The target was ribosome-binding factor A from Escherichia coli.

Target sequence: MAKEFGRPQRVAQEMQKEIALILQREIKDPRLGMMTTVSGVEMSRDLAYAKVYVTFLNDKDEDAVKAGIKALQEASGFIRSLLGKAMRLRIVPELTFFYDNSLVEGMRMSNLVTSVVKHDEERRVNPDDSKED

Starting minibinder sequence: SLKELLRRSVKVLRKVRDLIRQYVDLWDGGGNAEEIIEFIEEVKGILKAILKILLKRGSPDDEELIREARELIRDMDELIEKVRRKRNQ

Predicted structure:
Amino acid sequence: MAKEFGRPQRVAQEMQKEIALILQREIKDPRLGMMTTVSGVEMSRDLAYAKVYVTFLNDKDEDAVKAGIKALQEASGFIRSLLGKAMRLRIVPELTFFYDNSLVEGMRMSNLVTSVVKHDEERRVNPDDSKED
Amino acid sequence: SLKELLRRSVKVLRKVRDLIRQYVDLWDGGGNAEEIIEFIEEVKGILKAILKILLKRGSPDDEELIREARELIRDMDELIEKVRRKRNQ
Repeated sequence: MAKEFGRPQRVAQEMQKEIALILQREIKDPRLGMMTTVSGVEMSRDLAYAKVYVTFLNDKDEDAVKAGIKALQEASGFIRSLLGKAMRLRIVPELTFFYDNSLVEGMRMSNLVTSVVKHDEERRVNPDDSKED
Repeated sequence: SLKELLRRSVKVLRKVRDLIRQYVDLWDGGGNAEEIIEFIEEVKGILKAILKILLKRGSPDDEELIREARELIRDMDELIEKVRRKRNQ
């Protein structure tokens, strides 16, 4: 009967959208990176705790990332207040913010792969006789 | 293998497309349109490079991946147009 209790994944998806909106429109801290958004939310089964994975889509400076995550954690009370109103939650989860390195590493890998293939093509155009008798 | 690396790259770039779409959908047309477009263009550039590699390989086994890369490139163009439209509002 209580859909919210039996479906942490559904709550996490809704929460991802609401937190992304809050970060984009309500958090004015200059420590937040450009194009800050939420890449995922993981809810505890009792819905009391949420891990919020954040990306600053075009920022690679580790110190800036740490400062941005610290700013979000300092604002967690404010974020929780807005979240509770937006989702009409009786119990608003405690939020812990993490930077999502997987997207940055994935884009770096994609650039590397295309770069290596382009380099191999340039070598193939040149003479590449490595036969030995 | 090169095919597996290209497949993983497209998978990541699909997730990046989803996050750009989420960001742009929520964006209110403020003063950072050029920065958003610049990032989308960077992603599109990577996708075009992947597509070029796949087409030069000419393998029938790559058809689905080619289709995915083309779809993502179209999505990048649509997102750029959406940013421009929202900026002008």

All structures and binding outcomes described here were predicted by computation rather than measured.

The first variant carried p.Glu42Met, replacing a glutamate in the binder's second helix that lay against target Met107. The mutation was predicted to be neutral, and the starting design remained the parent sequence. Methionine touched the same target residue, suggesting that a more hydrophobic side chain added little there.

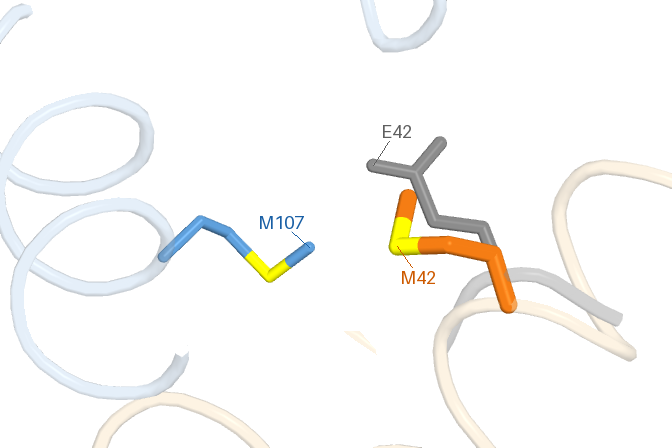
Binder p.Glu42Met beside target Met107, with the old side chain in gray, the new one in orange and target residues in blue. Here and below, any dashes link polar atoms that lie close in one sampled model; the text counts only contacts that most of the models share.

The next variant combined p.Leu5Ala, p.Gln22Phe and p.Tyr23Asn in the first helix with p.Asn32Arg in the following loop. Leu5 had touched target Val113, Gln22 had hydrogen-bonded to target Gln16, Thr37 and the Val38 backbone, Tyr23 had met target Gln24 and Met35, and Asn32 target Met34. Predicted to be probably deleterious, the set was dropped. Ala5, Asn23 and Arg32 kept their partners, but Phe22 exchanged hydrogen bonds for contact with target Ala20, possibly a poor trade.

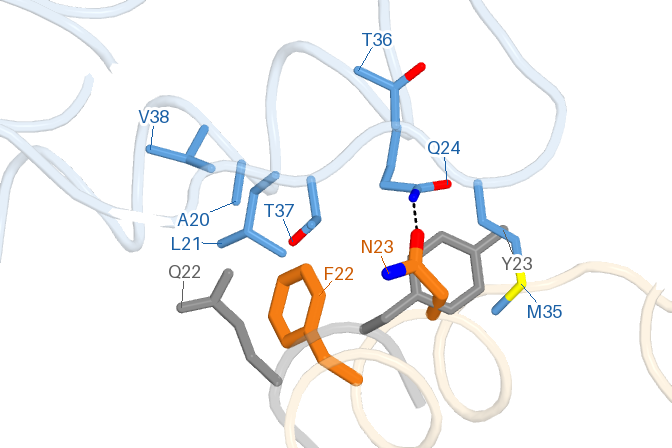
Mutations p.Tyr23Asn and p.Gln22Phe near target Ala20, Gln24, Met35 and Thr37.

Four first-helix mutations, p.Leu6Trp, p.Leu13Tyr, p.Gln22Leu and p.Leu26Val, were made together. Leu6 and Leu13 had only grazed the target, whereas Gln22 had supplied hydrogen bonds and Leu26 had contacted target Ala20, Leu21 and Arg25. The predicted effect was neutral, leaving the parent sequence unchanged. Trp6 reached target Val113 and Val117, Tyr13 target Met107 and Leu22 target Ala20, which Val26 no longer touched. Gains and losses may have cancelled.

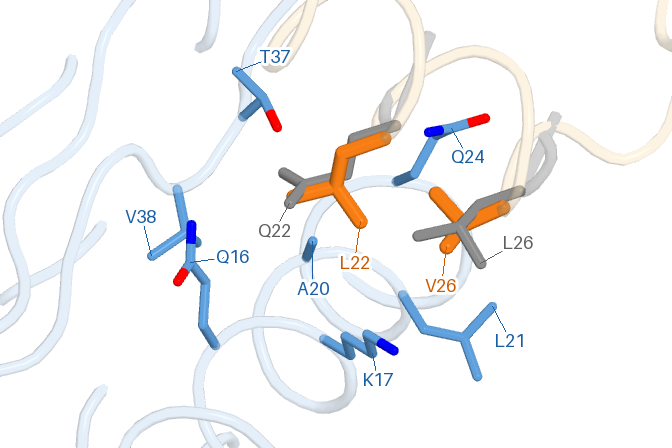
Mutations p.Leu26Val and p.Gln22Leu with target Gln16, Ala20, Leu21 and Thr37.

In p.Leu26Tyr, the replaced leucine had rested against target Ala20 and Leu21, its backbone hydrogen-bonded to target Arg25. This variant was predicted to be neutral and was not retained. Tyrosine reproduced those contacts, so its ring apparently offered no net advantage.

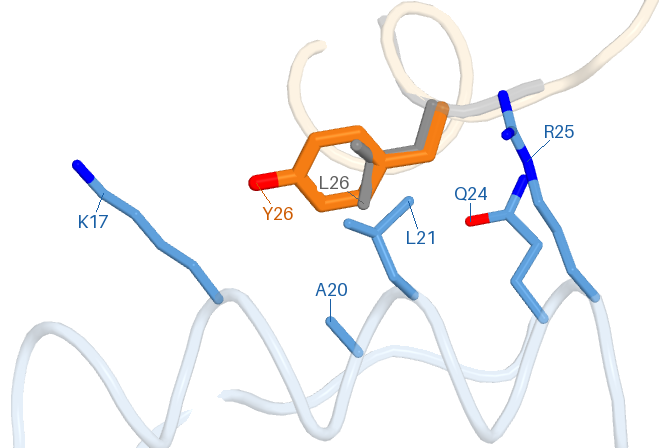
Mutation p.Leu26Tyr beside target Ala20, Leu21 and Arg25.

The pair p.Lys15Ile and p.Leu19Thr altered the middle of the first helix, where Lys15 had skimmed target Ser39 and Asp100, and Leu19 had contacted target Thr37, Ser39 and Leu103. Predicted binding was essentially unchanged, and the parent sequence stood. The binder nevertheless docked differently, with Ile15 against target Thr37 and Ser39, and Thr19 touching target Met35 and hydrogen-bonding to target Gln24 and Thr37. This shift obscured each mutation's contribution.

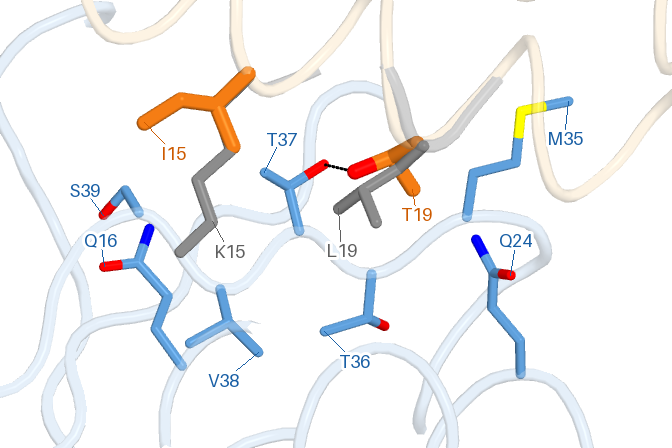
Mutations p.Leu19Thr and p.Lys15Ile near target Gln24, Met35, Thr37 and Ser39, with the old binder overlaid on the new pose.

With p.Leu26His, a polar ring replaced the leucine facing target Ala20 and Leu21. It was predicted neither to strengthen nor to weaken binding and was not kept. Histidine preserved both contacts and the bond to target Arg25, which used the binder's backbone and probably depended little on the side chain.

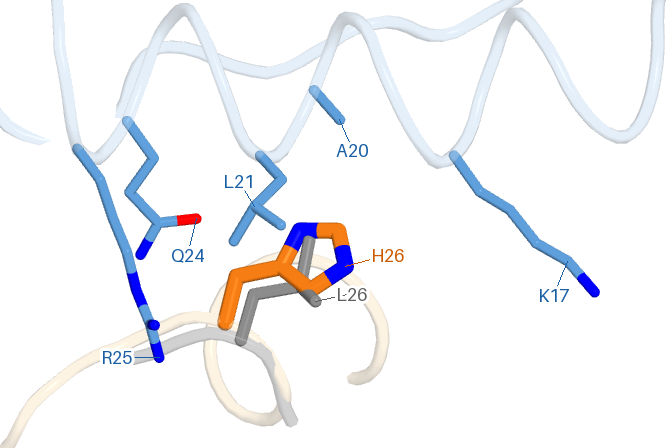
Mutation p.Leu26His beside target Ala20, Leu21 and Arg25.

Next, p.Leu19Asp and p.Ile36Asn made two hydrophobic positions polar. Leu19 had lain against target Thr37, Ser39 and Leu103, and Ile36, in the second helix, against target Met35. The pair was predicted to be beneficial, and this variant became the parent sequence. Asp19 hydrogen-bonded to target Thr37 and touched target Leu57 and Leu103, while Asn36 still met target Met35. Binder Glu42 also gained a salt bridge to target Lys60. A smaller residue may have suited position 19, although this comparison could not separate the mutations.

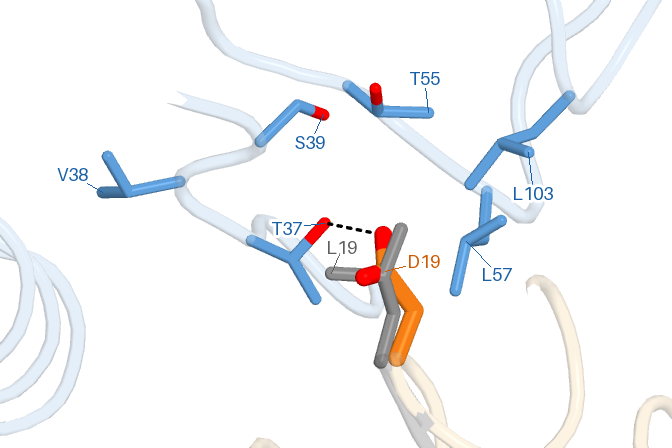
Mutation p.Leu19Asp among target Thr37, Ser39, Leu57 and Leu103.

On this background, p.Leu13Ser was paired with p.Lys56Tyr. Leu13 had made marginal contact with target Met107 and Ser110, and Lys56, in the second helix, had formed a salt bridge with target Glu121. The variant was predicted to weaken binding greatly and was discarded. Tyr56 found no stable partner, Ser13 only brushed target Ser110, and binder Ser9 lost its hydrogen bond to that residue. Serine, a poorer helix former than leucine, may have unsettled the first helix, but either mutation could have been responsible.

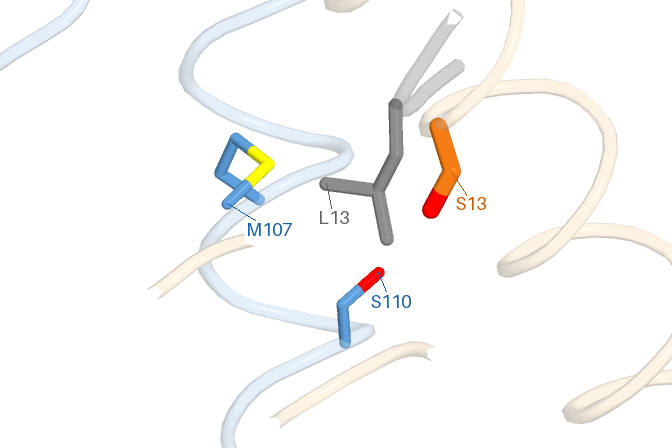
Mutation p.Leu13Ser near target Met107 and Ser110.

Mutations p.Tyr23Trp and p.Asn32Phe enlarged the tyrosine contacting target Gln24 and Met35 and the loop residue contacting target Met34. They were predicted to be slightly deleterious and were not adopted. Trp23 added a hydrogen bond to target Gln24 and contact with target Thr37, while Phe32 kept its partner. Distant losses, including binder Leu5 against target Val113, may have outweighed these gains.

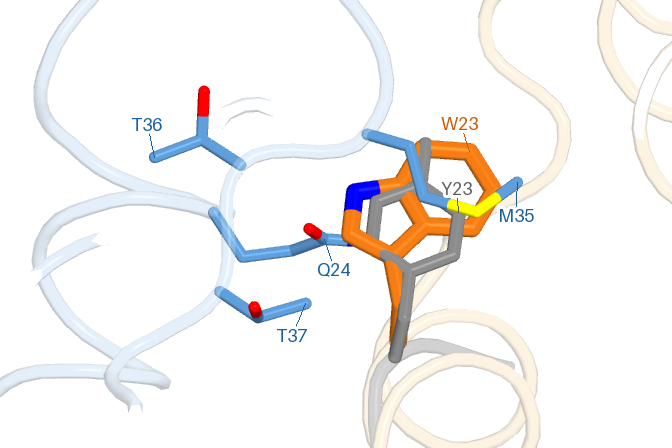
Mutation p.Tyr23Trp with target Gln24, Met35 and Thr37.

Another variant joined p.Tyr23Lys, at the same site beside target Gln24 and Met35, to p.Asp28Trp, at a loop position that had scarcely reached target Gln24 and Arg25. A strongly deleterious effect was predicted, so the parent sequence stayed. Lys23 left target Gln24 and hydrogen-bonded to target Thr37 and Thr55, while Trp28 remained peripheral. Placing a charge beside target Met35, Phe56 and Leu57 may have been costly, though it was not tested alone.

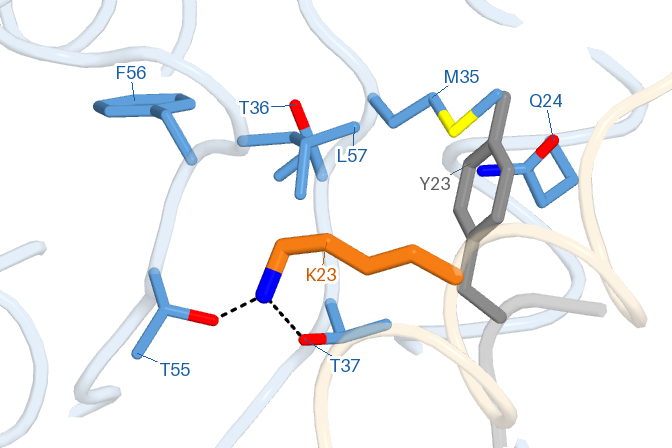
Mutation p.Tyr23Lys with target Gln24, Met35, Thr37, Thr55 and Leu57.

The reversion p.Asp19Leu removed the aspartate bonded to target Thr37 while retaining binder Asn36. It was predicted to weaken binding and was rejected. Leucine touched target Thr37, Ser39, Leu57 and Leu103, but the hydrogen bond disappeared, as did the bridge from binder Glu42 to target Lys60. Aspartate was thus favored in its own right, perhaps for its size or polarity.

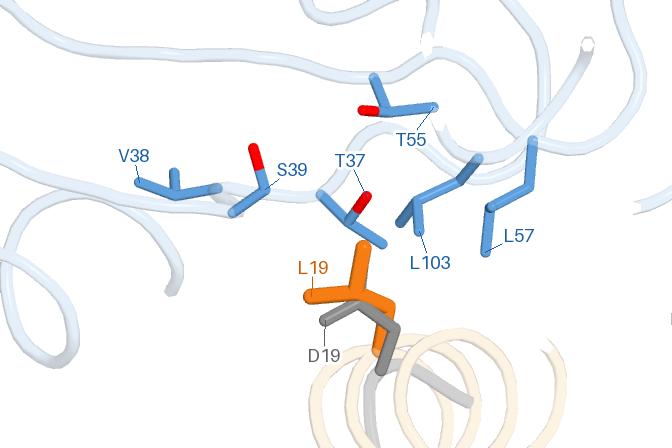
Mutation p.Asp19Leu among target Thr37, Ser39, Leu57 and Leu103.

Both contacting helices were changed by p.Val16Ile, p.Leu26His, p.Phe39Arg and p.Ile46Asn. Val16 had touched target Leu103 and Met107; Leu26, target Ala20 and Leu21; Phe39, target Met35, Leu57, Asn58 and Met107; and Ile46, target Ser110 and Asn111. The combination was predicted to be severely deleterious and was dropped. The binder could not be placed reliably, leaving its new contacts unknown. Because His26 alone had been tolerated, the other mutations were likelier causes, particularly the charged arginine facing a largely hydrophobic patch.

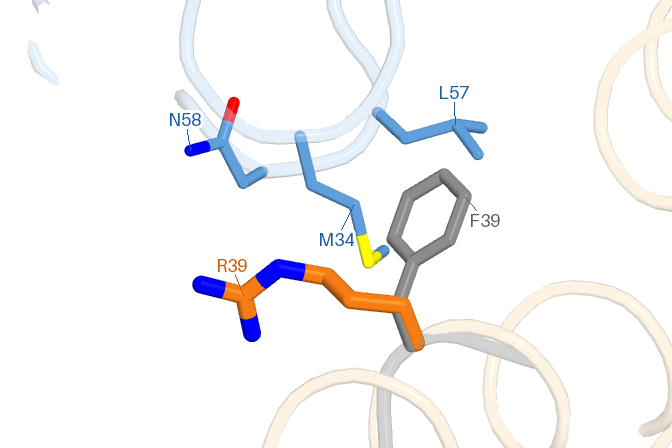
Mutation p.Phe39Arg near target Met34, Leu57 and Asn58, with the old binder overlaid on the new pose.

The single mutation p.Gln22Trp replaced a glutamine that, in this parent sequence, only lightly touched target Ala20, Thr37 and Val38. Predicted binding weakened sharply, and glutamine was retained. Tryptophan lay against target Gln16 and Lys17, while distant binder residues Leu2 and Lys56 lost their respective interactions with target Val117 and Glu121. The bulky ring may have tilted the binder.

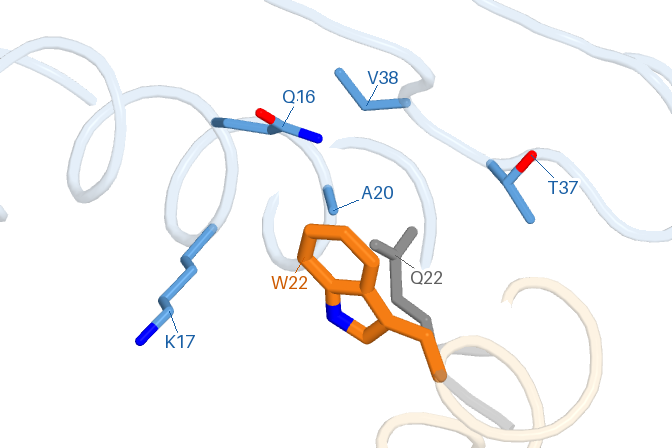
Mutation p.Gln22Trp near target Gln16, Lys17, Ala20 and Thr37.

Mutation p.Leu5Phe was combined with the reversion p.Asn36Ile, at positions touching target Val113 and Met35, respectively. Together they were predicted to be deleterious, and neither was kept. Phe5 extended to target Met109 and Ser110, and Ile36 stayed against target Met35. Binder Ser9 and Ala49 lost packing against target Ser110 and Thr114, respectively, hinting at crowding by the ring, although the reversion could also have contributed.

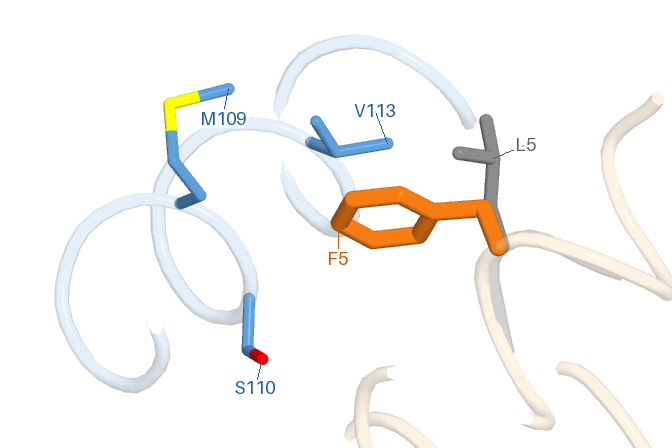
Mutation p.Leu5Phe beside target Met109, Ser110 and Val113.

A further variant carried p.Asp19Leu and p.Val43Leu, replacing the aspartate bonded to target Thr37 and a second-helix valine against target Met107. The prediction was for weaker binding, and the parent sequence was kept. Leu19 touched target Ser39 and Leu57 without the hydrogen bond, and Leu43 hardly met target Met107. Leu19, already unfavorable alone, may have accounted for the result.

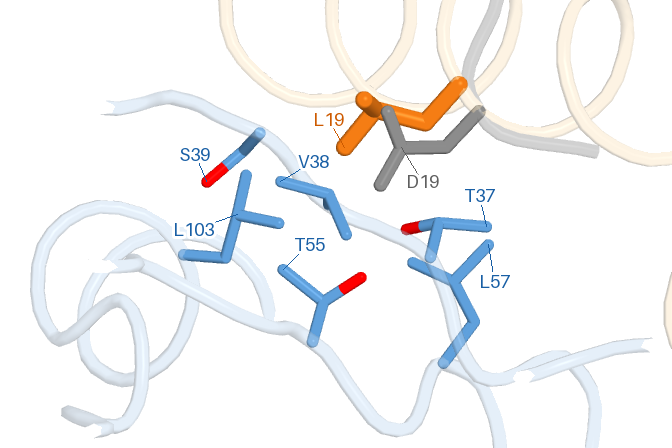
Mutation p.Asp19Leu with target Thr37, Ser39, Thr55 and Leu57.

With p.Asp19Ala, the side chain contacting target Thr37, Leu57 and Leu103 was cut to a methyl group. The mutation was predicted to strengthen binding and entered the parent sequence. Alanine still touched target Thr37 and Leu57, and binder Gln22 gained contact with target Ala20. The aspartate's hydrogen bond was therefore dispensable. A small, helix-favoring residue probably fitted better while avoiding the cost of burying a charge.

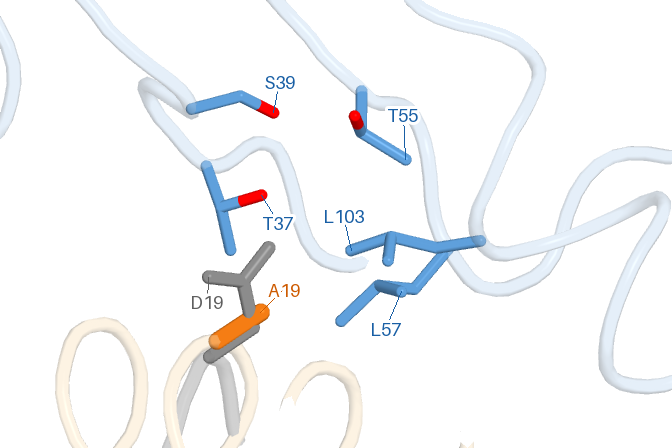
Mutation p.Asp19Ala among target Thr37, Ser39, Leu57 and Leu103.

Mutation p.Lys56Asn then replaced the lysine paired with target Glu121. Its predicted effect was neutral, and it was not carried forward. The shorter, uncharged asparagine made only glancing contact with that glutamate, suggesting that the salt bridge contributed little and that its loss alone did not explain the earlier result with binder Ser13 and Tyr56.

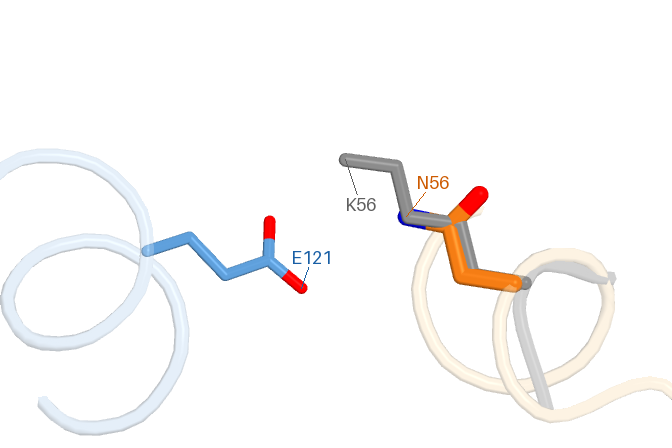
Mutation p.Lys56Asn opposite target Glu121.

Mutations p.Leu26Tyr, p.Asp28Trp, p.Phe39Leu and p.Ala49Gln were introduced together. Leu26 had faced target Ala20 and Leu21, Asp28 had grazed target Arg25, Phe39 had spanned target Met35, Leu57, Asn58 and Met107, and Ala49 had touched target Thr114. The variant was predicted to be deleterious and was set aside. Tyr26 added target Gln24, Trp28 rested on target Arg25 and Gln49 kept its partner, but Leu39 no longer reached target Asn58 or Met107. That reduced coverage was a plausible, unisolated cause.

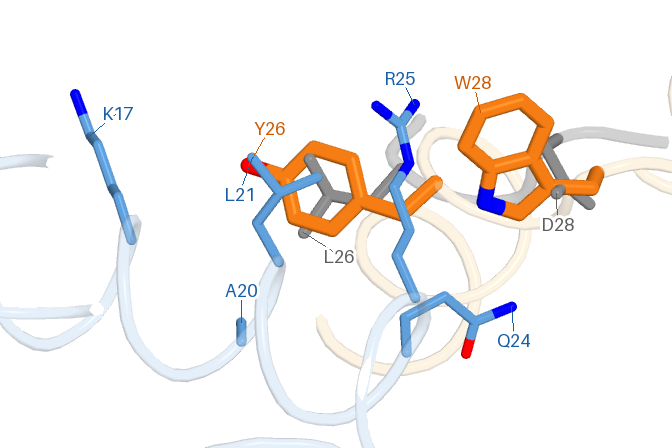
Mutations p.Leu26Tyr and p.Asp28Trp near target Ala20, Leu21, Gln24 and Arg25.

The region around the loop received p.Tyr23Val, p.Leu26Phe, p.Asn32Tyr and p.Asn36Arg. Tyr23 had contacted target Gln24 and Met35, Leu26 target Ala20, Leu21 and Arg25, and Asn32 target Met34, while Asn36 only skirted target Met34 and Met35. Predicted to be slightly beneficial, the set was adopted. Val23 and Tyr32 kept their partners, although Val23 lacked the earlier backbone hydrogen bond to target Gln24. Phe26 additionally reached target Lys17 and Gln24, and Arg36 lay along both target methionines, hydrogen-bonding to the Met34 backbone. Broader coverage may have helped, but no single mutation could be credited.

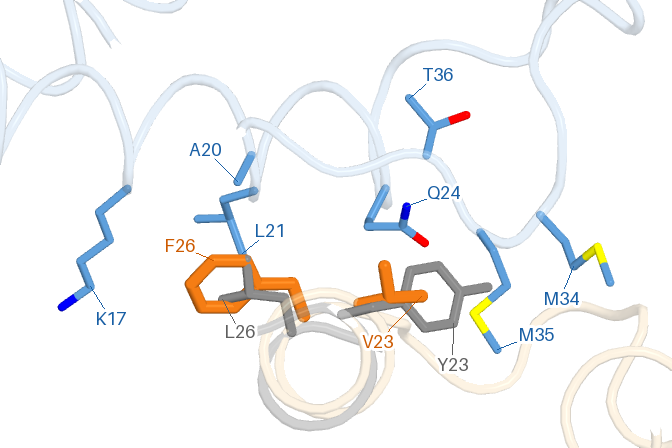
Mutations p.Leu26Phe and p.Tyr23Val with target Lys17, Ala20, Leu21, Gln24 and Met35.

This variant was the best overall, differing from the start by p.Leu19Ala, p.Tyr23Val, p.Leu26Phe, p.Asn32Tyr and p.Ile36Arg. Together, these mutations were predicted to strengthen binding greatly, and the interface was modelled with confidence.

Final sequence: SLKELLRRSVKVLRKVRDAIRQVVDFWDGGGYAEERIEFIEEVKGILKAILKILLKRGSPDDEELIREARELIRDMDELIEKVRRKRNQ

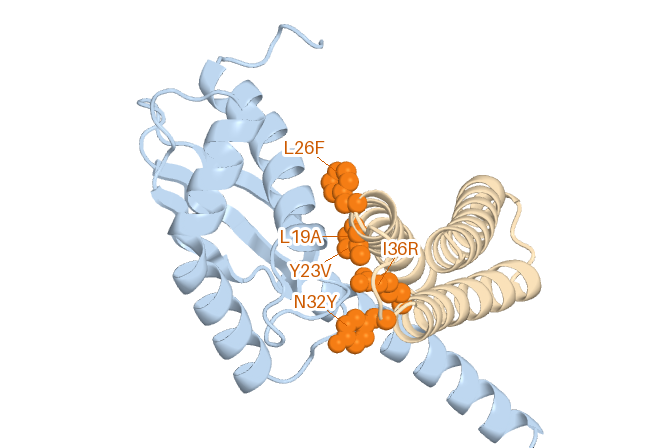
The final complex, with the target in pale blue, the binder in pale orange and side chains differing from the start as orange spheres.

Overall, the predictions favored two binder helices presenting a mostly hydrophobic face. Binder Leu2, Leu5, Val12, Val16, Ile46, Ala49 and Ile53 lined the target's helical stretch from Leu103 to Val117, with binder Ser9 hydrogen-bonded to target Ser110 and binder Phe39 bridging target Met35, Leu57 and Met107. The clearest preference was for a small residue at binder position 19, opposite target Thr37, where alanine surpassed aspartate and aspartate surpassed leucine. Glutamine suited binder position 22, bonding to target Thr37 and the Val38 backbone. Binder Val23, Phe26, Tyr32 and Arg36 were modestly favored as a group, covering the target surface around Ala20, Gln24, Met34 and Met35. Binder position 26 also tolerated tyrosine or histidine, position 42 methionine and position 56 asparagine.

The predictions argued most directly against leucine at binder position 19 and tryptophan at 22. With less certainty, because these mutations came in combinations, they also disfavored lysine at 23, serine at 13 together with tyrosine at 56, phenylalanine at 5 together with isoleucine at 36, and removal of the aromatic ring at 39.